Interviewer: This site on nuclear transport factor 2, from Periophthalmus magnuspinnatus, has aromatic and aliphatic side chains bordered by charged ones. How can a helical minibinder cover the greasy surface while accommodating its polar rim?

The target sequence is: MFSQKQHQEEAQQVGSQFVRYYYNLFDTDRQQLQNLYTPESLLYWHGEVCRGSTQISSGITNLPFNKIVHVITTDDHQLTPQNYILSMVIGQLQMDSNRPVNFHETFLLKKESQSWMLINQAFRFTS

The starting binder is: RRDEVEEELEEFIELVREVRPLMSPAQRMQFKFILDYLRYLVDDADDDEMEDVRRLVRRMKRWARRAIAEARRRRR

Designer: The binder lays its second helix across the site, with Met29, Phe33, Tyr37 and Tyr40 facing the target, while its third helix touches the loop around target Pro64. All structures and outcomes here are computed predictions, untested by experiment.

Interviewer: Each trial mutates the incumbent, the best binder so far. What comes of D44E with R59A?

Designer: The modelled interface is about unchanged. Binder Glu44 replaces a salt bridge to target Arg99 with a backbone hydrogen bond, and Ala59 gives up the links to target Pro64 and Asp96. Neither salt bridge appears essential.

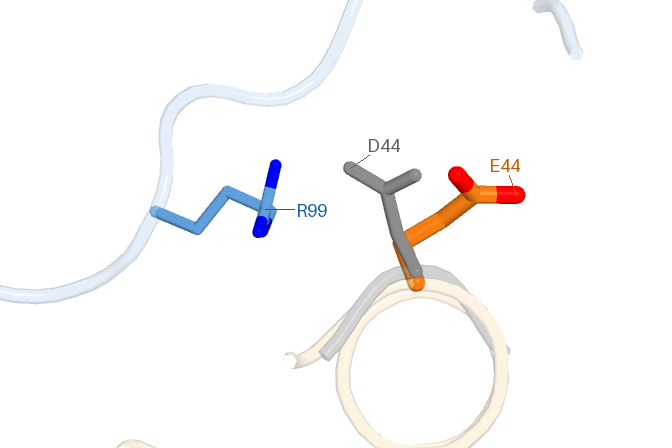
D44E beside target Arg99, with the old side chain gray, the new one orange and target residues blue. Dashes in these pictures mark polar contacts in a single prediction; only those that persist from model to model count as bonds in the text.

Interviewer: And F33L with E49F?

Designer: Predicted binding holds level. Binder Leu33 loses target Leu93 and Met95 but still meets Trp45, Leu63, Phe123 and Phe125, so a smaller hydrophobic residue may suffice. Phe49 lies against target Arg99 in place of a salt bridge.

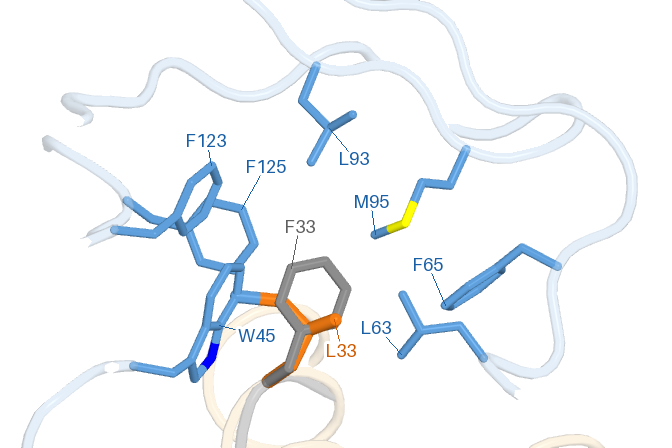
F33L among target Trp45, Leu63, Phe123 and Phe125.

Interviewer: Suppose F33L comes with Y37Q.

Designer: That is a poorer predicted binder. Leu33 keeps most of its hydrophobic neighbors, but binder Gln37 retains only target Phe125, losing Phe65, Met95 and Val101. Since F33L was tolerated before, albeit with another partner, removing the ring at 37 is the likelier cause.

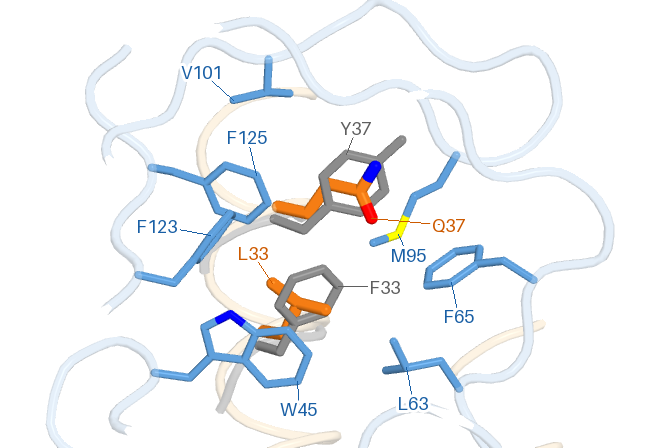
F33L and Y37Q with target Trp45, Phe65, Met95 and Phe125.

Interviewer: What about P25V and F33S?

Designer: The modelled interface deteriorates sharply. Binder Val25 adds a contact with target Cys50, while Ser33 hydrogen-bonds to target Trp45 and leaves the rest of the pocket. A small hydroxyl side chain probably cannot replace that buried nonpolar surface.

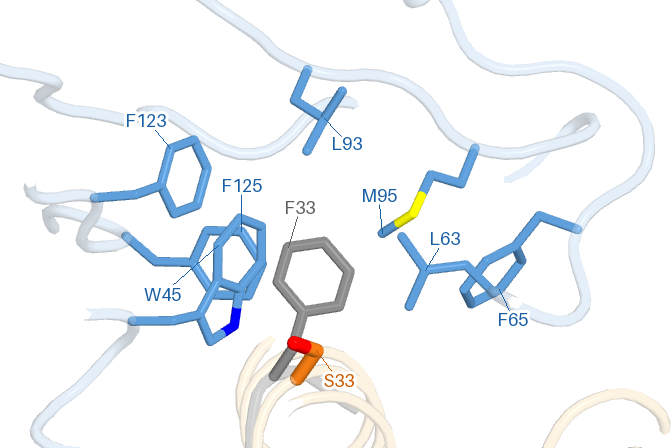
F33S facing target Trp45, Leu63 and Phe123.

Interviewer: On the third helix, how do M60W and W63V fare?

Designer: They bring a large predicted loss. Binder Trp60 touches target Pro64 as methionine did, but Val63 no longer reaches it, and the salt bridge from binder Arg59 to target Asp96 disappears. Losing a ring against proline could matter, as could crowding at 60.

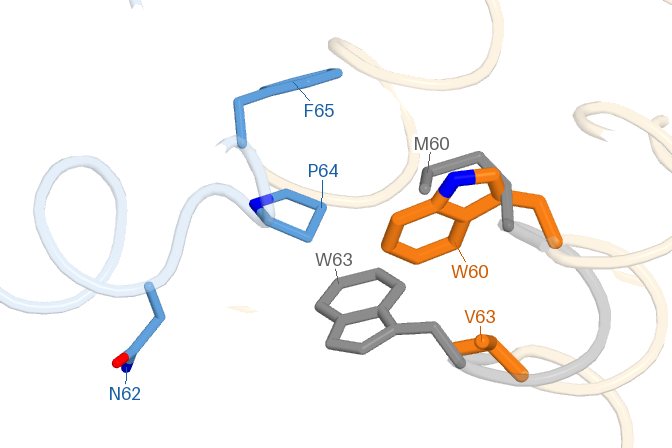
M60W and W63V near target Asn62, Pro64 and Phe65.

Interviewer: Q30H together with Y40I?

Designer: The prediction hardly moves. Binder His30 keeps the hydrogen bond to the backbone of target Gly59, though not Ser58. Ile40 still covers target Val101 and Phe125 without tyrosine's hydrogen bond, suggesting that nonpolar contact is enough there.

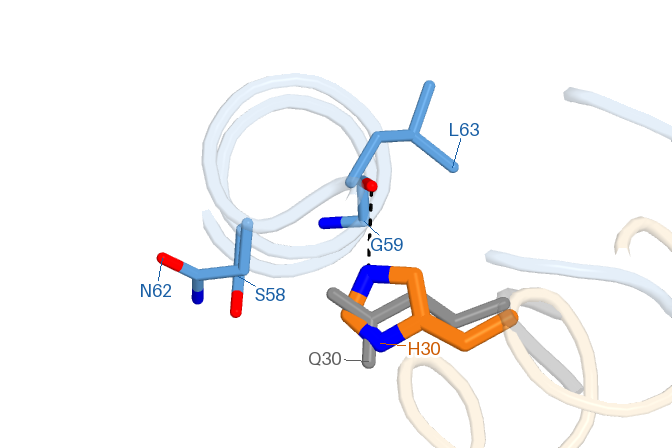
Q30H alongside target Ser58, Gly59, Asn62 and Leu63.

Interviewer: What happens with A26L and E49K?

Designer: The pair is computed to be unfavorable. Binder Leu26 adds contact with target Gly59, but neighboring Gln30 loses its hydrogen bond to target Ser58. Lys49 forfeits the salt bridge to target Arg99. Phenylalanine did so harmlessly, so the added positive charge or the bulk at 26 may be responsible.

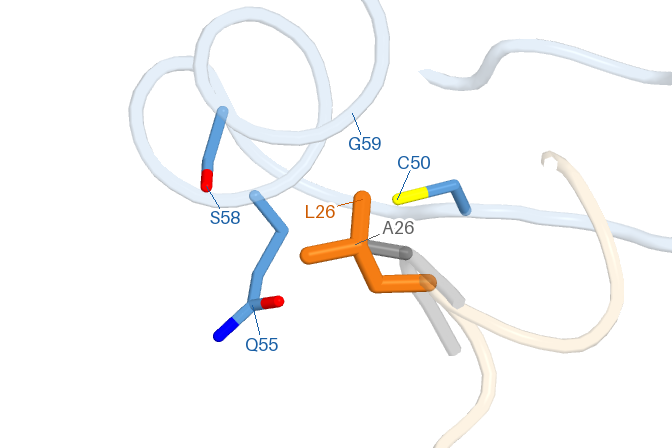
A26L beside target Gln55, Ser58 and Gly59.

Interviewer: And K32L with F33W?

Designer: Predicted binding stays much the same. Binder Trp33 keeps all of phenylalanine's contacts and adds target Phe65, while Leu32 retains target Glu48 but loses His46. The pocket seems to accept a larger ring without obvious benefit.

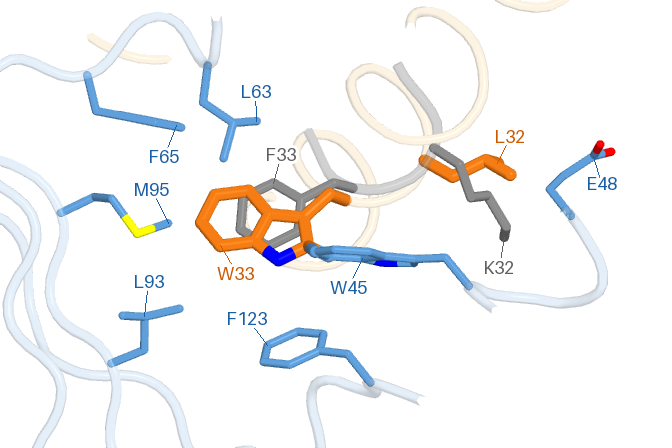
F33W and K32L with target Trp45, Glu48, Phe65 and Phe123.

Interviewer: How about M29Y and D36N?

Designer: This is expected to be a weaker binder. Tyr29 reaches farther, to target Ile60 and Leu63, but binder Phe33 loses target Phe123, and Asn36 lacks aspartate's hydrogen bond to target His46. The rigid ring may disturb the neighboring packing, though the mutations cannot be separated.

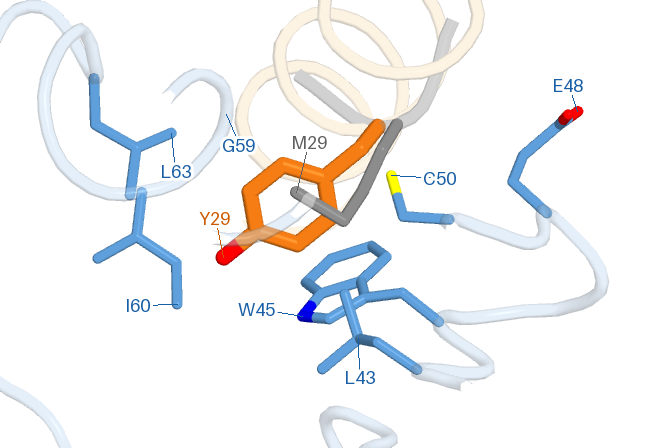
M29Y among target Leu43, Trp45, Ile60 and Leu63.

Interviewer: What do P25W and F33E do?

Designer: They are computed to be strongly unfavorable. Binder Trp25 gains target Val49 and Arg51. Glu33 hydrogen-bonds to target Trp45 but loses Leu93, Met95 and Phe123. Placing a carboxylate in such a greasy pocket probably carries a heavy cost in shedding water.

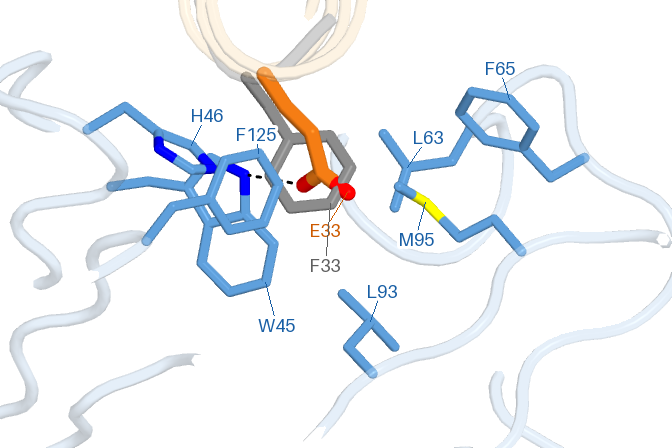
F33E with target Trp45, His46, Leu63 and Phe125.

Interviewer: M29R combined with Y37V?

Designer: The predicted loss is severe, and the binder's placement is too uncertain to read contacts from. Binder Met29 had lain against target Leu43, Trp45 and Cys50, a plausibly poor home for a charge, and valine is much shorter than Tyr37. Either could be responsible.

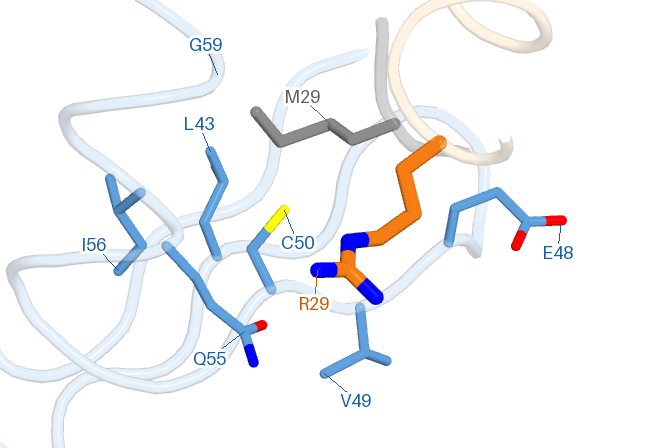
M29R with target Leu43, Glu48, Cys50 and Gly59.

Interviewer: What about Y37I and D46E?

Designer: The result is a much poorer predicted binder. Ile37 keeps target Met95 and Phe125 but loses Phe65 and Val101. Binder residue 46, in a loop, only grazes target Arg99 either way. That points to position 37, where hydrophobicity apparently needs a ring's shape and reach.

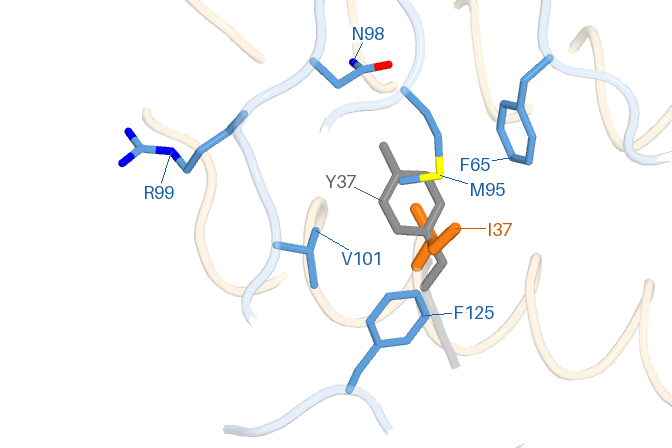
Y37I among target Phe65, Met95, Val101 and Phe125.

Interviewer: And F33N with E49Q?

Designer: The modelled interface deteriorates. Binder Asn33 holds only target Trp45 and Leu63, while Gln49 exchanges its salt bridge to target Arg99 for a hydrogen bond. An underfilled pocket is the likelier explanation, consistent with the other polar replacements at 33.

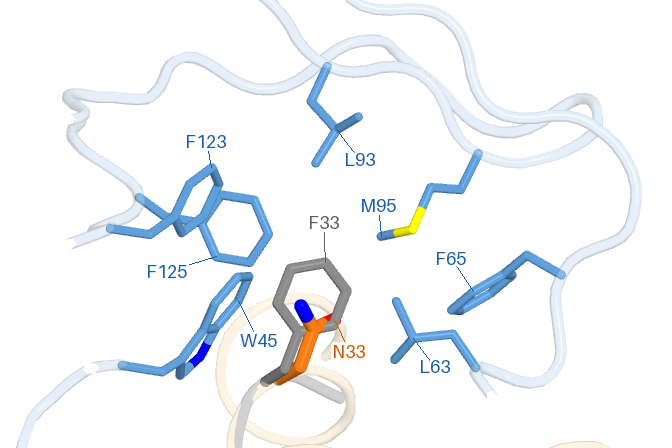
F33N facing target Trp45, Leu63, Phe123 and Phe125.

Interviewer: How do R28Y and K32G turn out?

Designer: There is no clear predicted change. Binder Gly32 abandons target His46 and Glu48, while Tyr28 settles against Glu48, which arginine only brushed. This rim seems forgiving, although one mutation might offset the other.

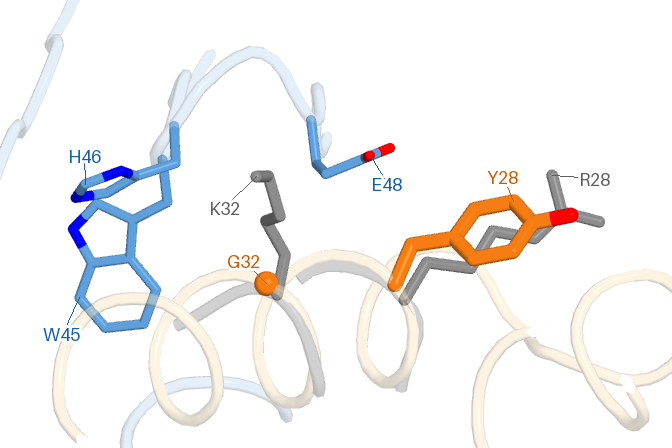
K32G and R28Y near target Trp45, His46 and Glu48.

Interviewer: What of Y37F with D44R?

Designer: The modelled interface improves, and this becomes the incumbent. Binder Phe37 keeps tyrosine's contacts and adds target Asn98. Arg44 lies along target Arg99 and makes a backbone hydrogen bond to it, replacing the salt bridge. Binder Tyr40 also gains a hydrogen bond to the backbone of target Asn102. Dropping the hydroxyl may suit the nonpolar patch, but neither mutation can claim sole credit.

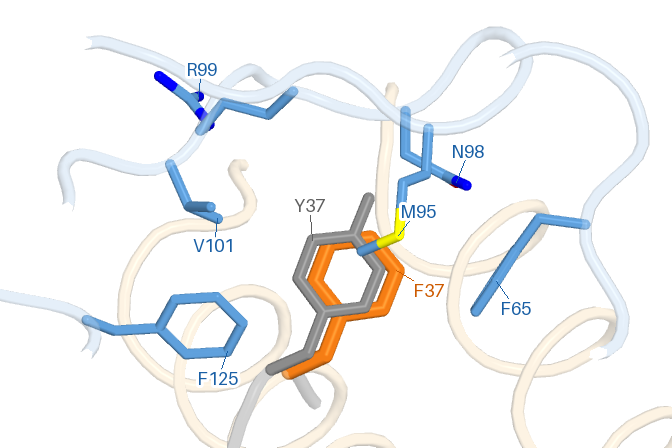
Y37F among target Phe65, Met95, Asn98, Val101 and Phe125.

Interviewer: On that background, what do D36E and W63Y give?

Designer: A predicted gain, so both join Y37F and D44R in the incumbent. Binder Tyr63 keeps a ring on target Pro64 and adds a hydrogen bond to the backbone of Asn62. Glu36 still touches target His46 and Phe125 but loses the hydrogen bond to His46. Tyrosine's new bond is a plausible contributor, though it is not tested alone.

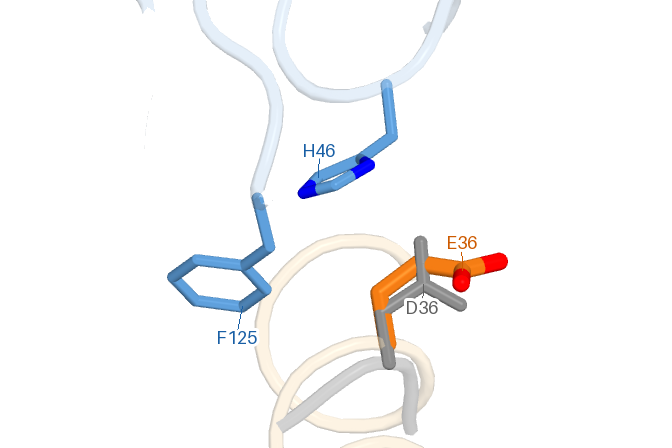
D36E beside target His46 and Phe125.

Interviewer: And R28K with Q30T?

Designer: The modelled interface is essentially level, so the incumbent stands. Binder Lys28, like arginine, scarcely meets target Glu48. Thr30 loses target Asn62 and touches Leu63, but preserves the hydrogen bond to the Gly59 backbone, as histidine did.

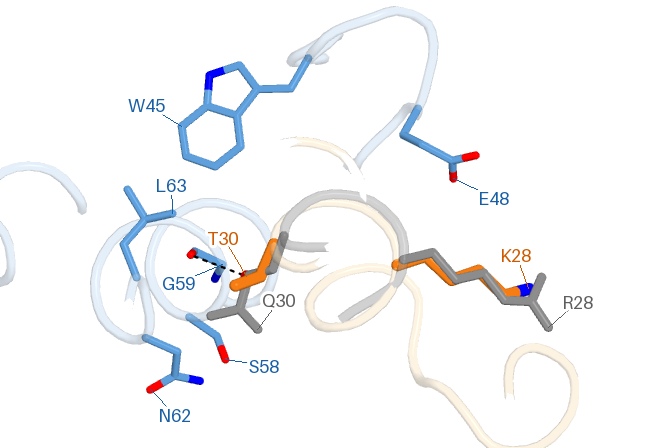
Q30T and R28K with target Glu48, Gly59, Asn62 and Leu63.

Interviewer: Which design is best overall?

Designer: The one carrying D36E, Y37F, D44R and W63Y. Its interface is confidently modelled, and it is expected to be a stronger binder than the start.

Its sequence is: RRDEVEEELEEFIELVREVRPLMSPAQRMQFKFILEFLRYLVDRADDDEMEDVRRLVRRMKRYARRAIAEARRRRR

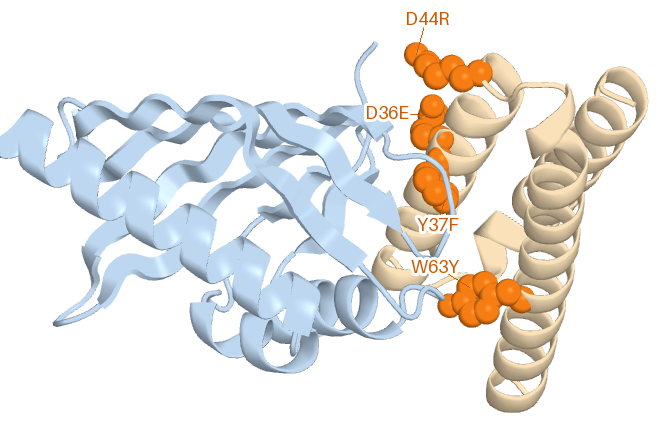
The final complex, with the target pale blue, the binder pale orange and side chains that differ from the start as orange spheres.

Interviewer: So what does this target want from a binder?

Designer: The predictions favor a hydrophobic stripe along one helix. Binder position 33 needs a substantial nonpolar side chain against target Trp45, Leu63 and Phe123, with phenylalanine, leucine and tryptophan all accommodated. Position 37 favors an aromatic ring spanning target Phe65, Met95, Val101 and Phe125. Methionine remains the choice at 29, and tyrosine or isoleucine serves at 40.

Around that stripe, the predictions favor a ring at binder 63 against target Pro64, with tyrosine also reaching the backbone, and a hydrogen-bonding residue at 30 facing target Gly59. Binder positions 28, 32 and 44 appear adaptable, and the salt bridges removed seem individually dispensable. Since every trial pairs mutations, the cautions are inferences: avoid polar or charged residues at 33, nonaromatic ones at 37, arginine or tyrosine at 29, and a small side chain at 63.